# A nanobody against ribosomal protein uL14: fifteen rounds of residue replacement

The target is uL14, a protein of the large ribosomal subunit, from the archaeon *Methanococcus maripaludis*; the chain used here may be one domain of it. The binder is a nanobody of 114 residues. Structures and binding outcomes alike are computed predictions from modelled complexes, and nothing here has been measured.

Target sequence: MKGLGSNIVRSLPNGARLVCADNTGAKELEVIAVKNYVGTVRRLPAGGVGHMVFVSVKKGTPEMRKQVLPAIIIRQKKEYRRADGTRVKFEDNAAVIVTPEGTPKGSEIKGPVSKEAAERWPGVSRLAKIIH

Starting nanobody sequence: QVQLVETGGGLVQPGGSLRLSCTASGFISDDDVMTWYRQAPGKQRELVAVIRGRDGKTNYTDSVRGRFTISRDNTKNMVYLQMNSLKPEDTAVYYCNVIGNKSWGQGTQVTVSS

Backbone model:
Amino acid sequence: MKGLGSNIVRSLPNGARLVCADNTGAKELEVIAVKNYVGTVRRLPAGGVGHMVFVSVKKGTPEMRKQVLPAIIIRQKKEYRRADGTRVKFEDNAAVIVTPEGTPKGSEIKGPVSKEAAERWPGVSRLAKIIH
Amino acid sequence: QVQLVETGGGLVQPGGSLRLSCTASGFISDDDVMTWYRQAPGKQRELVAVIRGRDGKTNYTDSVRGRFTISRDNTKNMVYLQMNSLKPEDTAVYYCNVIGNKSWGQGTQVTVSS
Repeated sequence: MKGLGSNIVRSLPNGARLVCADNTGAKELEVIAVKNYVGTVRRLPAGGVGHMVFVSVKKGTPEMRKQVLPAIIIRQKKEYRRADGTRVKFEDNAAVIVTPEGTPKGSEIKGPVSKEAAERWPGVSRLAKIIH
Repeated sequence: QVQLVETGGGLVQPGGSLRLSCTASGFISDDDVMTWYRQAPGKQRELVAVIRGRDGKTNYTDSVRGRFTISRDNTKNMVYLQMNSLKPEDTAVYYCNVIGNKSWGQGTQVTVSS
């Protein structure tokens, strides 16, 4: 079941702000929907690297603003552990805008892409310049 | 995997209304996020509306905000899209889905023409 082997700390709930790391014209995103993988009433749904979320575009070009779009989280600030014991964190919380199938809408991704996102999403992997 | 069946499409004049329905089979939690997408000829499928399962909050892409309303009936495993003040630009095949589901239904055709 857990073929990726990473223990992602899901730190990005509804309302979280993400940097848009692609060249679509979007600059800042707000998480508006995340799949709830845990049914406990004490925990709100949250996303992490490699997860697809739905976002609204809060800053960017006029044609991008106020759109609701799927996005894949490629970096997160909250540290998490990989199966080999390595601990990973990134300098920001970032995502790229995708089609529902996970294909990036932009042609370029800025900055590193987490290994978890690249492994799960081939389209993201193909555009990634650096995979951590 | 969840199987989706969309119904309620048809031919309508500009300014008209339609109500789309979506029946989901398989495992759907009350917490699941349900969506409507549309795909016009020659275009990529675009997300139109989202409804969160936990608090029922909705979000819409700007081109439909104020005209379309997504709703769900958890007791019937149904999702709806009420489309008012339809425009020719709304012509597309409409699909529902649940977050994380990779299977698509056949969709339901909506055609708005004068």

The modelled site has a greasy centre and a polar rim. The target's Ala33, Phe54, Val68, Leu69 and Pro70 offer nonpolar surface, while its Asn14, Asn36, Lys66 and Glu101 offer polar or charged groups. In the starting design, the binder's Val33, Thr35, Leu47, Val50 and Ile99 gather around Phe54. Its Arg52 reaches Asn14, Ala33 and the backbone of Ile32, Asp31 hydrogen-bonds to Asn36, and the framework residue Arg45 forms a salt bridge with Glu101. Each trial below starts from the running best, which at first is this design.

## 1. Ile99 to Val

This trial shortens one CDR3 side chain, Ile99 to Val. Predicted affinity is much lower, and the starting design remains the running best. Ile99 sits against the target's Val34, Lys35 and Phe54; with Val99, the model no longer places the loop residue reliably. Valine is also nonpolar but smaller, so it probably fills this contact less well.

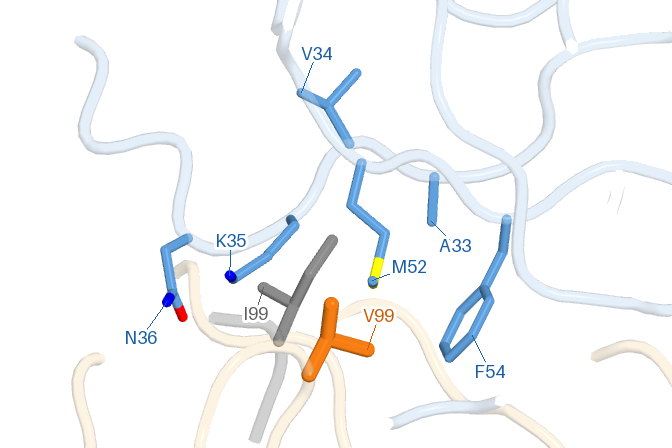
Ile99 to Val, with the old side chain gray, the new one orange and the target's residues, including Val34, Lys35 and Phe54, blue. Dashes in these pictures mark polar contacts in a single prediction; the text goes by what most predictions agree on, which may be fewer bonds.

## 2. Asn59 to Gln

Here CDR2 residue Asn59 becomes Gln. The replacement is predicted to be deleterious, a plain loss, and is not carried forward. Both side chains lie against the target's Ile32, but the binder's Arg54 loses its contact with Pro45. Gln59 is longer yet still polar, so it likely gains little from a nonpolar neighbour such as Ile32.

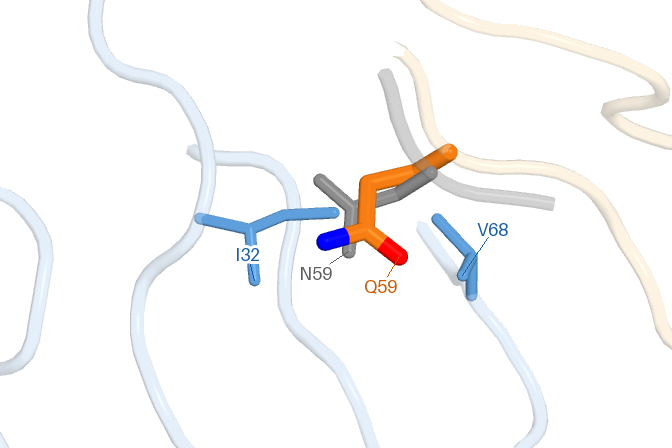
Asn59 to Gln beside the target's Ile32 and Val68.

## 3. Val50 to Asp and Ile99 to Phe

Two replacements are made together, Val50 to Asp in CDR2 and Ile99 to Phe in CDR3. The pair underperforms the running best by a wide margin in silico, and the starting design stays in place. Val50 rests on the target's Phe54, which Ile99 also touches, along with Val34 and Lys35. Neither new residue is placed with confidence. A charged Asp50 is probably a poor partner for Phe54, but the trial cannot separate its effect from that of the bulkier Phe99.

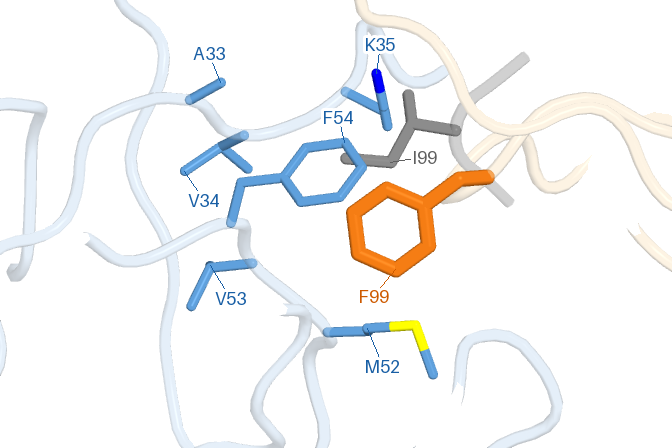
Ile99 to Phe among target residues that include Val34, Lys35 and Phe54.

## 4. Ser29 to Thr and Asp31 to Gly

Both replacements fall in CDR1: Ser29 to Thr and Asp31 to Gly. Together they outperform the starting design in silico by a plain margin and become the running best. Asp31 had hydrogen-bonded to the target's Asn36 and packed against it; Gly31 keeps a link to Asn36, now backbone to backbone. Residue 29 has no lasting target contact in either form. Elsewhere, Arg54 shifts from Pro45 to Asn36, Thr61 gains a hydrogen bond to the backbone of Lys66, and Ile99 trades Val34 for Met52. An inference is that the Asp31 side chain is dispensable, though the shares of the two replacements remain unknown.

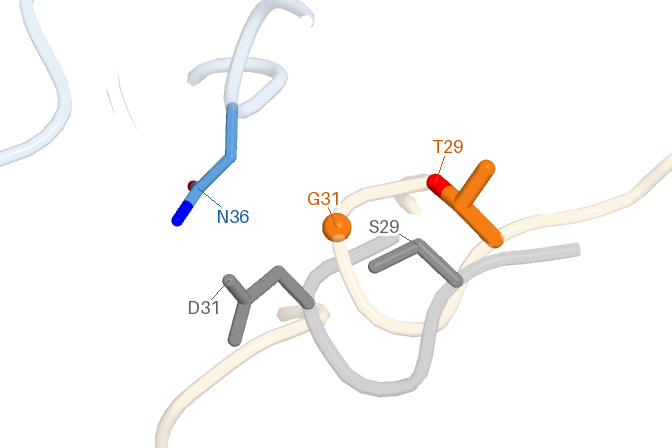
Asp31 to Gly and Ser29 to Thr near the target's Asn36.

## 5. Gly31 to Asp and Ile99 to Pro

This trial restores Asp at position 31 and puts Pro at 99. Computed binding goes down steeply, so the design with Thr29 and Gly31 is kept. Gly31 had its backbone link to the target's Asn36, and Ile99 touched Lys35, Met52 and Phe54; the model gives no dependable position for either new residue. Asp31 was accommodated in the starting design, so suspicion leans towards Pro99, whose short, rigid ring differs greatly from isoleucine, but the pair leaves this unproven.

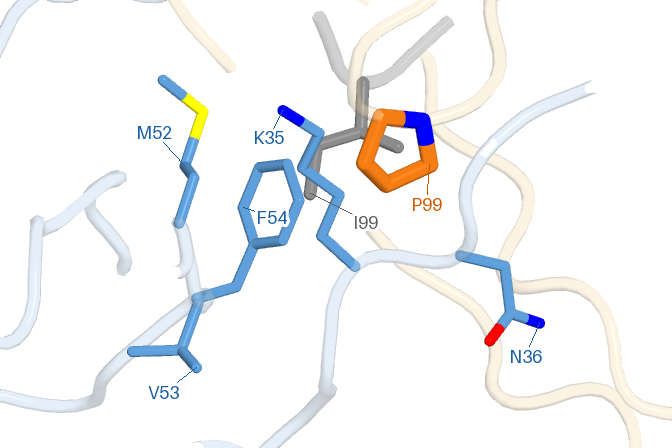
Ile99 to Pro with target residues that include Lys35, Met52 and Phe54.

## 6. Arg52 to Trp and Asn59 to Trp

Two CDR2 residues, Arg52 and Asn59, both become Trp. The pair is predicted to be severely damaging, and the running best is unchanged. Arg52 had packed on the target's Asn14 and Ala33 and hydrogen-bonded to the backbone of Ile32, while Asn59 lay on Ile32. Neither tryptophan gets a trustworthy placement. Trp52 lacks arginine's positive charge and is unlikely to replace its polar contacts, though Trp59 may share the blame.

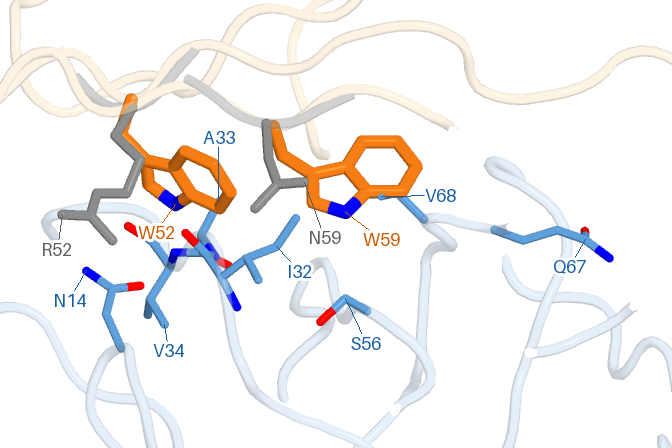
Arg52 to Trp and Asn59 to Trp, with the variant laid onto the earlier design's pose, near target residues including Asn14, Ile32 and Ala33.

## 7. Arg52 to Lys and Arg54 to Asn

CDR2 changes again, with Arg52 to Lys and Arg54 to Asn. Predicted affinity is far lower, and neither replacement is retained. Lys52 keeps the positive charge and the contact with the target's Ala33, but loses Asn14 and the hydrogen bond to the backbone of Ile32. Asn54 still meets Asn36, as Arg54 did. Other losses include Leu47 against Leu69 and the hydrogen bonds from Thr61 and Asp62 to Lys66. Charge alone therefore seems insufficient at position 52, although the replacements were not tested apart.

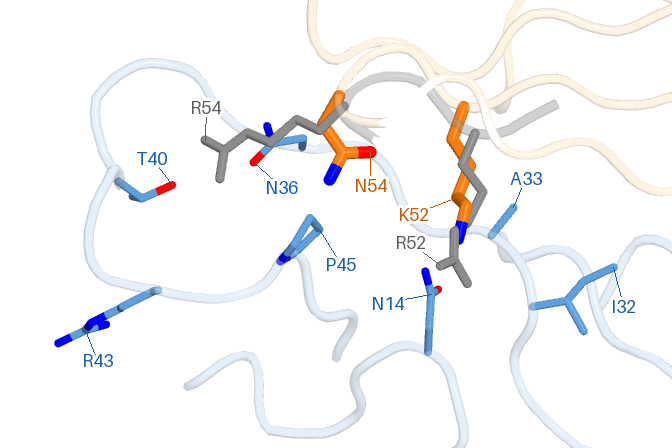
Arg52 to Lys and Arg54 to Asn near target residues including Asn14, Ile32, Ala33, Asn36 and Pro45.

## 8. Ile99 to Met

A single CDR3 replacement takes Ile99 to Met. It is predicted to be advantageous, by a plain margin, and the design carrying it becomes the running best. Ile99 had touched the target's Lys35, Met52 and Phe54; Met99 covers Ala33, Val34, Lys35, Val53 and Phe54. There are costs in CDR1, where Gly31 loses its hydrogen bond to Asn36 and Asp32 its salt bridge with Lys35, but Thr29 gains a hydrogen bond to Asn36 and Arg54 returns to Pro45. Methionine's longer, flexible nonpolar chain probably suits this broad patch.

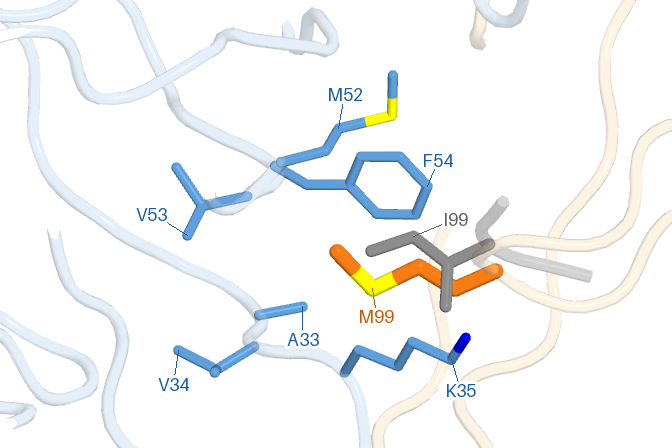
Ile99 to Met among the target's Ala33, Val34, Lys35, Met52, Val53 and Phe54.

## 9. Gly31 to Ser and Gly100 to Asp

Two glycines are replaced, Gly31 to Ser in CDR1 and Gly100 to Asp in CDR3. The pair is predicted to be neutral, and the running best stands. Gly31 had only a marginal contact with the target's Asn36, and Ser31 has no steady one. Asp100 newly packs on Lys35, a residue of opposite charge, while Thr29 loses its hydrogen bond to Asn36. The gain and the loss may offset each other.

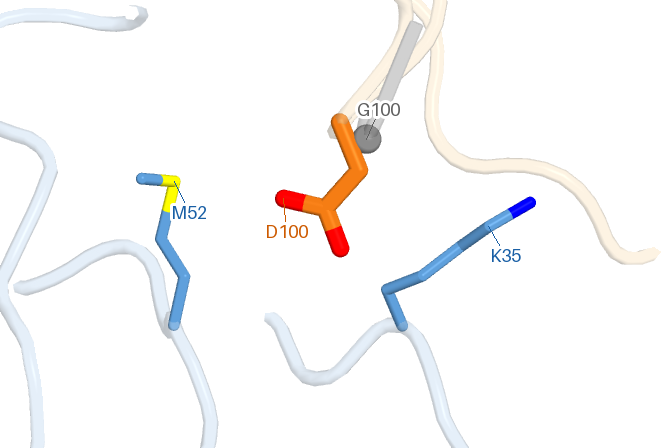
Gly100 to Asp near the target's Lys35 and Met52.

## 10. Asp32 to Ser and Asn59 to Gly

Asp32 in CDR1 becomes Ser, and Asn59 in CDR2 becomes Gly. Together they are strongly deleterious by prediction, and the running best does not change. Asp32 had just a slight contact with the target's Asn36, whereas Asn59 packed on Ile32. The model is unsure where both new residues sit. Gly59 has no side chain to cover Ile32, a likely weakness, but the share due to Ser32 is unknown.

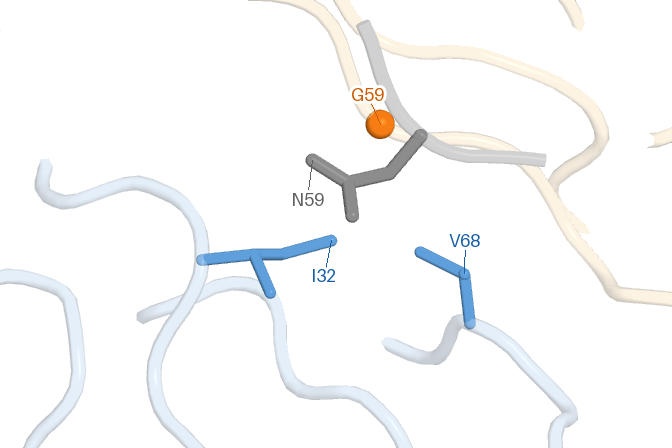
Asn59 to Gly beside the target's Ile32 and Val68.

## 11. Thr29 to Ser and Asn59 to Phe

Thr29 in CDR1 returns to Ser, and Asn59 in CDR2 becomes Phe. Computed binding goes up plainly, and this design is the new running best. Ser29 keeps the hydrogen bond to the target's Asn36, and Phe59 packs on Ile32 as Asn59 did. Around them, Asp32 gains a hydrogen bond to Asn36, Gln44 meets Thr99 and Arg45 adds Pro100. A large nonpolar ring plausibly suits Ile32 better than a polar amide, though the trial does not isolate Phe59.

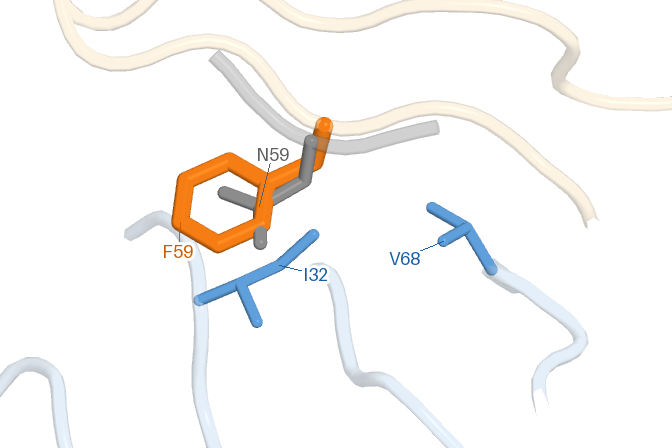
Asn59 to Phe beside the target's Ile32 and Val68.

## 12. Arg54 to Tyr and Phe59 to Trp

Both replacements are in CDR2: Arg54 to Tyr and Phe59 to Trp. The pair falls far below the running best in predicted affinity and is dropped. Yet Tyr54 keeps the target's Pro45 and gains a hydrogen bond to Asn14, and Trp59 still packs on Ile32. Asp32 exchanges its hydrogen bond to Asn36 for a salt bridge with Lys35, while the contacts of Gln44 with Thr99 and Arg45 with Pro100 disappear. These mixed changes do not account for so large a drop.

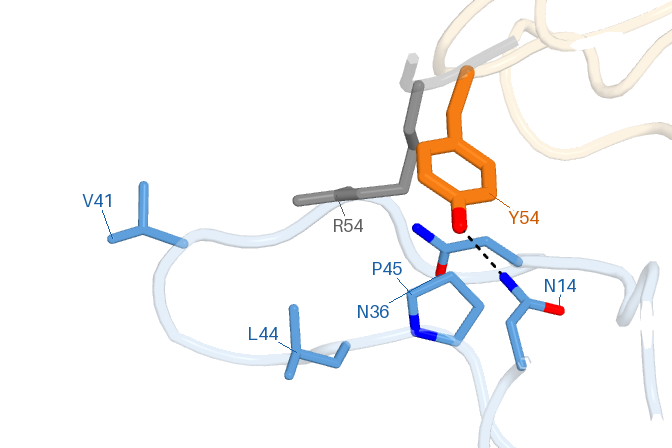
Arg54 to Tyr near target residues including Asn14, Asn36 and Pro45.

## 13. Gly31 to Val and Arg54 to Asn

This trial combines Gly31 to Val in CDR1 with Arg54 to Asn in CDR2. The pair is predicted to be tolerated, with no real change, and the running best is kept. Val31 packs on the target's Asn36 and hydrogen-bonds to it through its own backbone. Against that, Asn54 gives up the contact Arg54 made with Pro45, and Asp32 loses its hydrogen bond to Asn36. The shorter Asn54 probably cannot cover Pro45, but here the loss appears affordable.

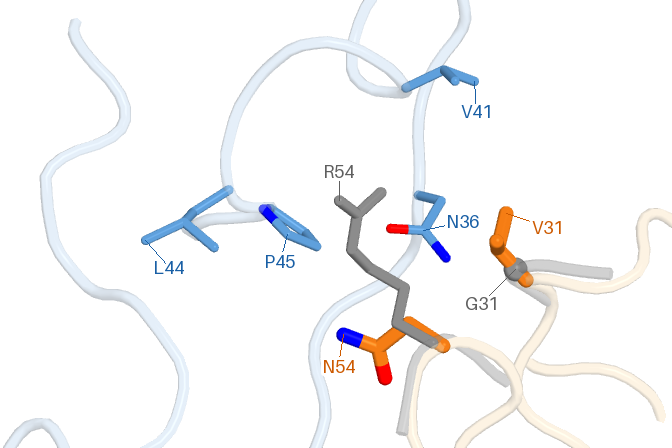
Arg54 to Asn and Gly31 to Val near target residues including Asn36 and Pro45.

## 14. Phe27 to Ala

One CDR1 residue changes, Phe27 to Ala. The replacement is predicted to be neutral, and the running best is unaltered. Neither side chain makes a steady contact with the target, so removing the aromatic ring costs no recorded interaction, which fits the flat outcome.

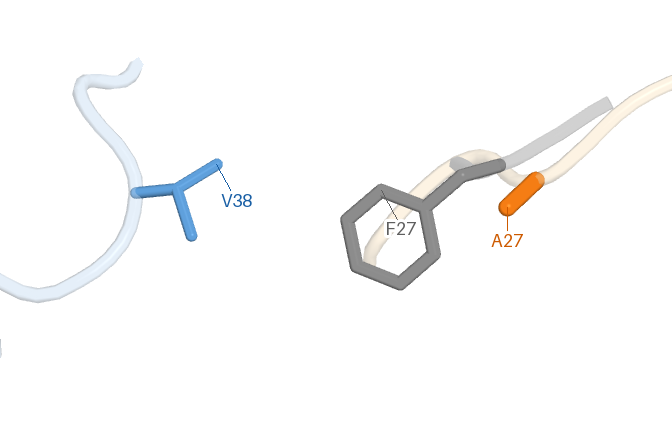
Phe27 to Ala, with the target's Val38 drawn.

## 15. Phe59 to Asn and Met99 to Pro

Phe59 in CDR2 reverts to Asn, and Met99 in CDR3 becomes Pro. The pair greatly underperforms the running best in silico and is not carried forward. Asn59 contacts the target's Ile32 and Val68. Pro99 keeps Lys35 and Phe54, with a hydrogen bond from its backbone to Lys35, but loses Ala33, Val34 and Val53. The outer contacts made by Asp32, Gln44 and Arg45 with Asn36, Thr99 and Pro100 also go. Proline's smaller, rigid side chain probably covers the patch poorly; the return to Asn59 may add to the loss.

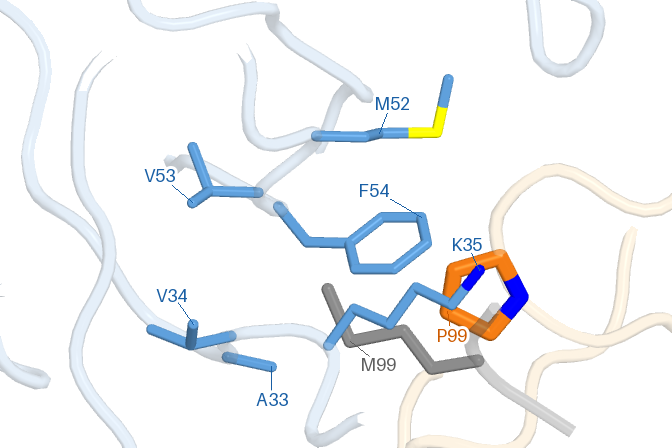
Met99 to Pro among the target's Ala33, Val34, Lys35, Met52, Val53 and Phe54.

## The overall best design

The overall best is the design from trial 11. It differs from the starting nanobody by Asp31 to Gly, Asn59 to Phe and Ile99 to Met, and its predicted affinity is far higher.

Final nanobody sequence: QVQLVETGGGLVQPGGSLRLSCTASGFISDGDVMTWYRQAPGKQRELVAVIRGRDGKTFYTDSVRGRFTISRDNTKNMVYLQMNSLKPEDTAVYYCNVMGNKSWGQGTQVTVSS

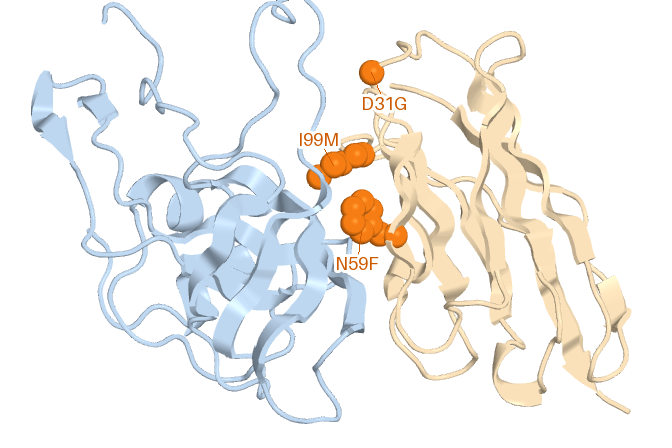
The whole final complex, with the target pale blue, the binder pale orange and the side chains that differ from the start shown as orange spheres.

## What this target wants from a binder

The predictions favor a nonpolar core around the target's Phe54, built by the binder's Val33, Thr35, Leu47, Val50 and residue 99. Position 99 gives the clearest lesson: it favors a long, flexible nonpolar side chain. Met improves on Ile, and Val is much worse, each tested alone. Pro appears in two heavily losing pairs and Phe in one, so both are best avoided, with some doubt.

At position 59, facing the target's Ile32, Phe is the favored choice, though its gain came alongside Ser29. Gln alone is worse, and Gly and Trp occur only in pairs that lose badly. Arg52 is worth keeping for its reach to Asn14, Ala33 and the backbone of Ile32; both Lys and Trp there belong to strongly losing pairs. Val50 also looks worth keeping, since the one pair placing a charge there fails heavily.

The rim is more forgiving. Near Asn36, position 31 accepts Gly, and Ser or Val in neutral pairs. Arg54 can become Asn in one neutral pair, while Tyr there sits in a poor one. Position 27 tolerates loss of its ring. The framework contacts of Tyr37, Arg45 and Trp104 with Pro100 and Glu101 were never varied, so keeping them is the cautious choice.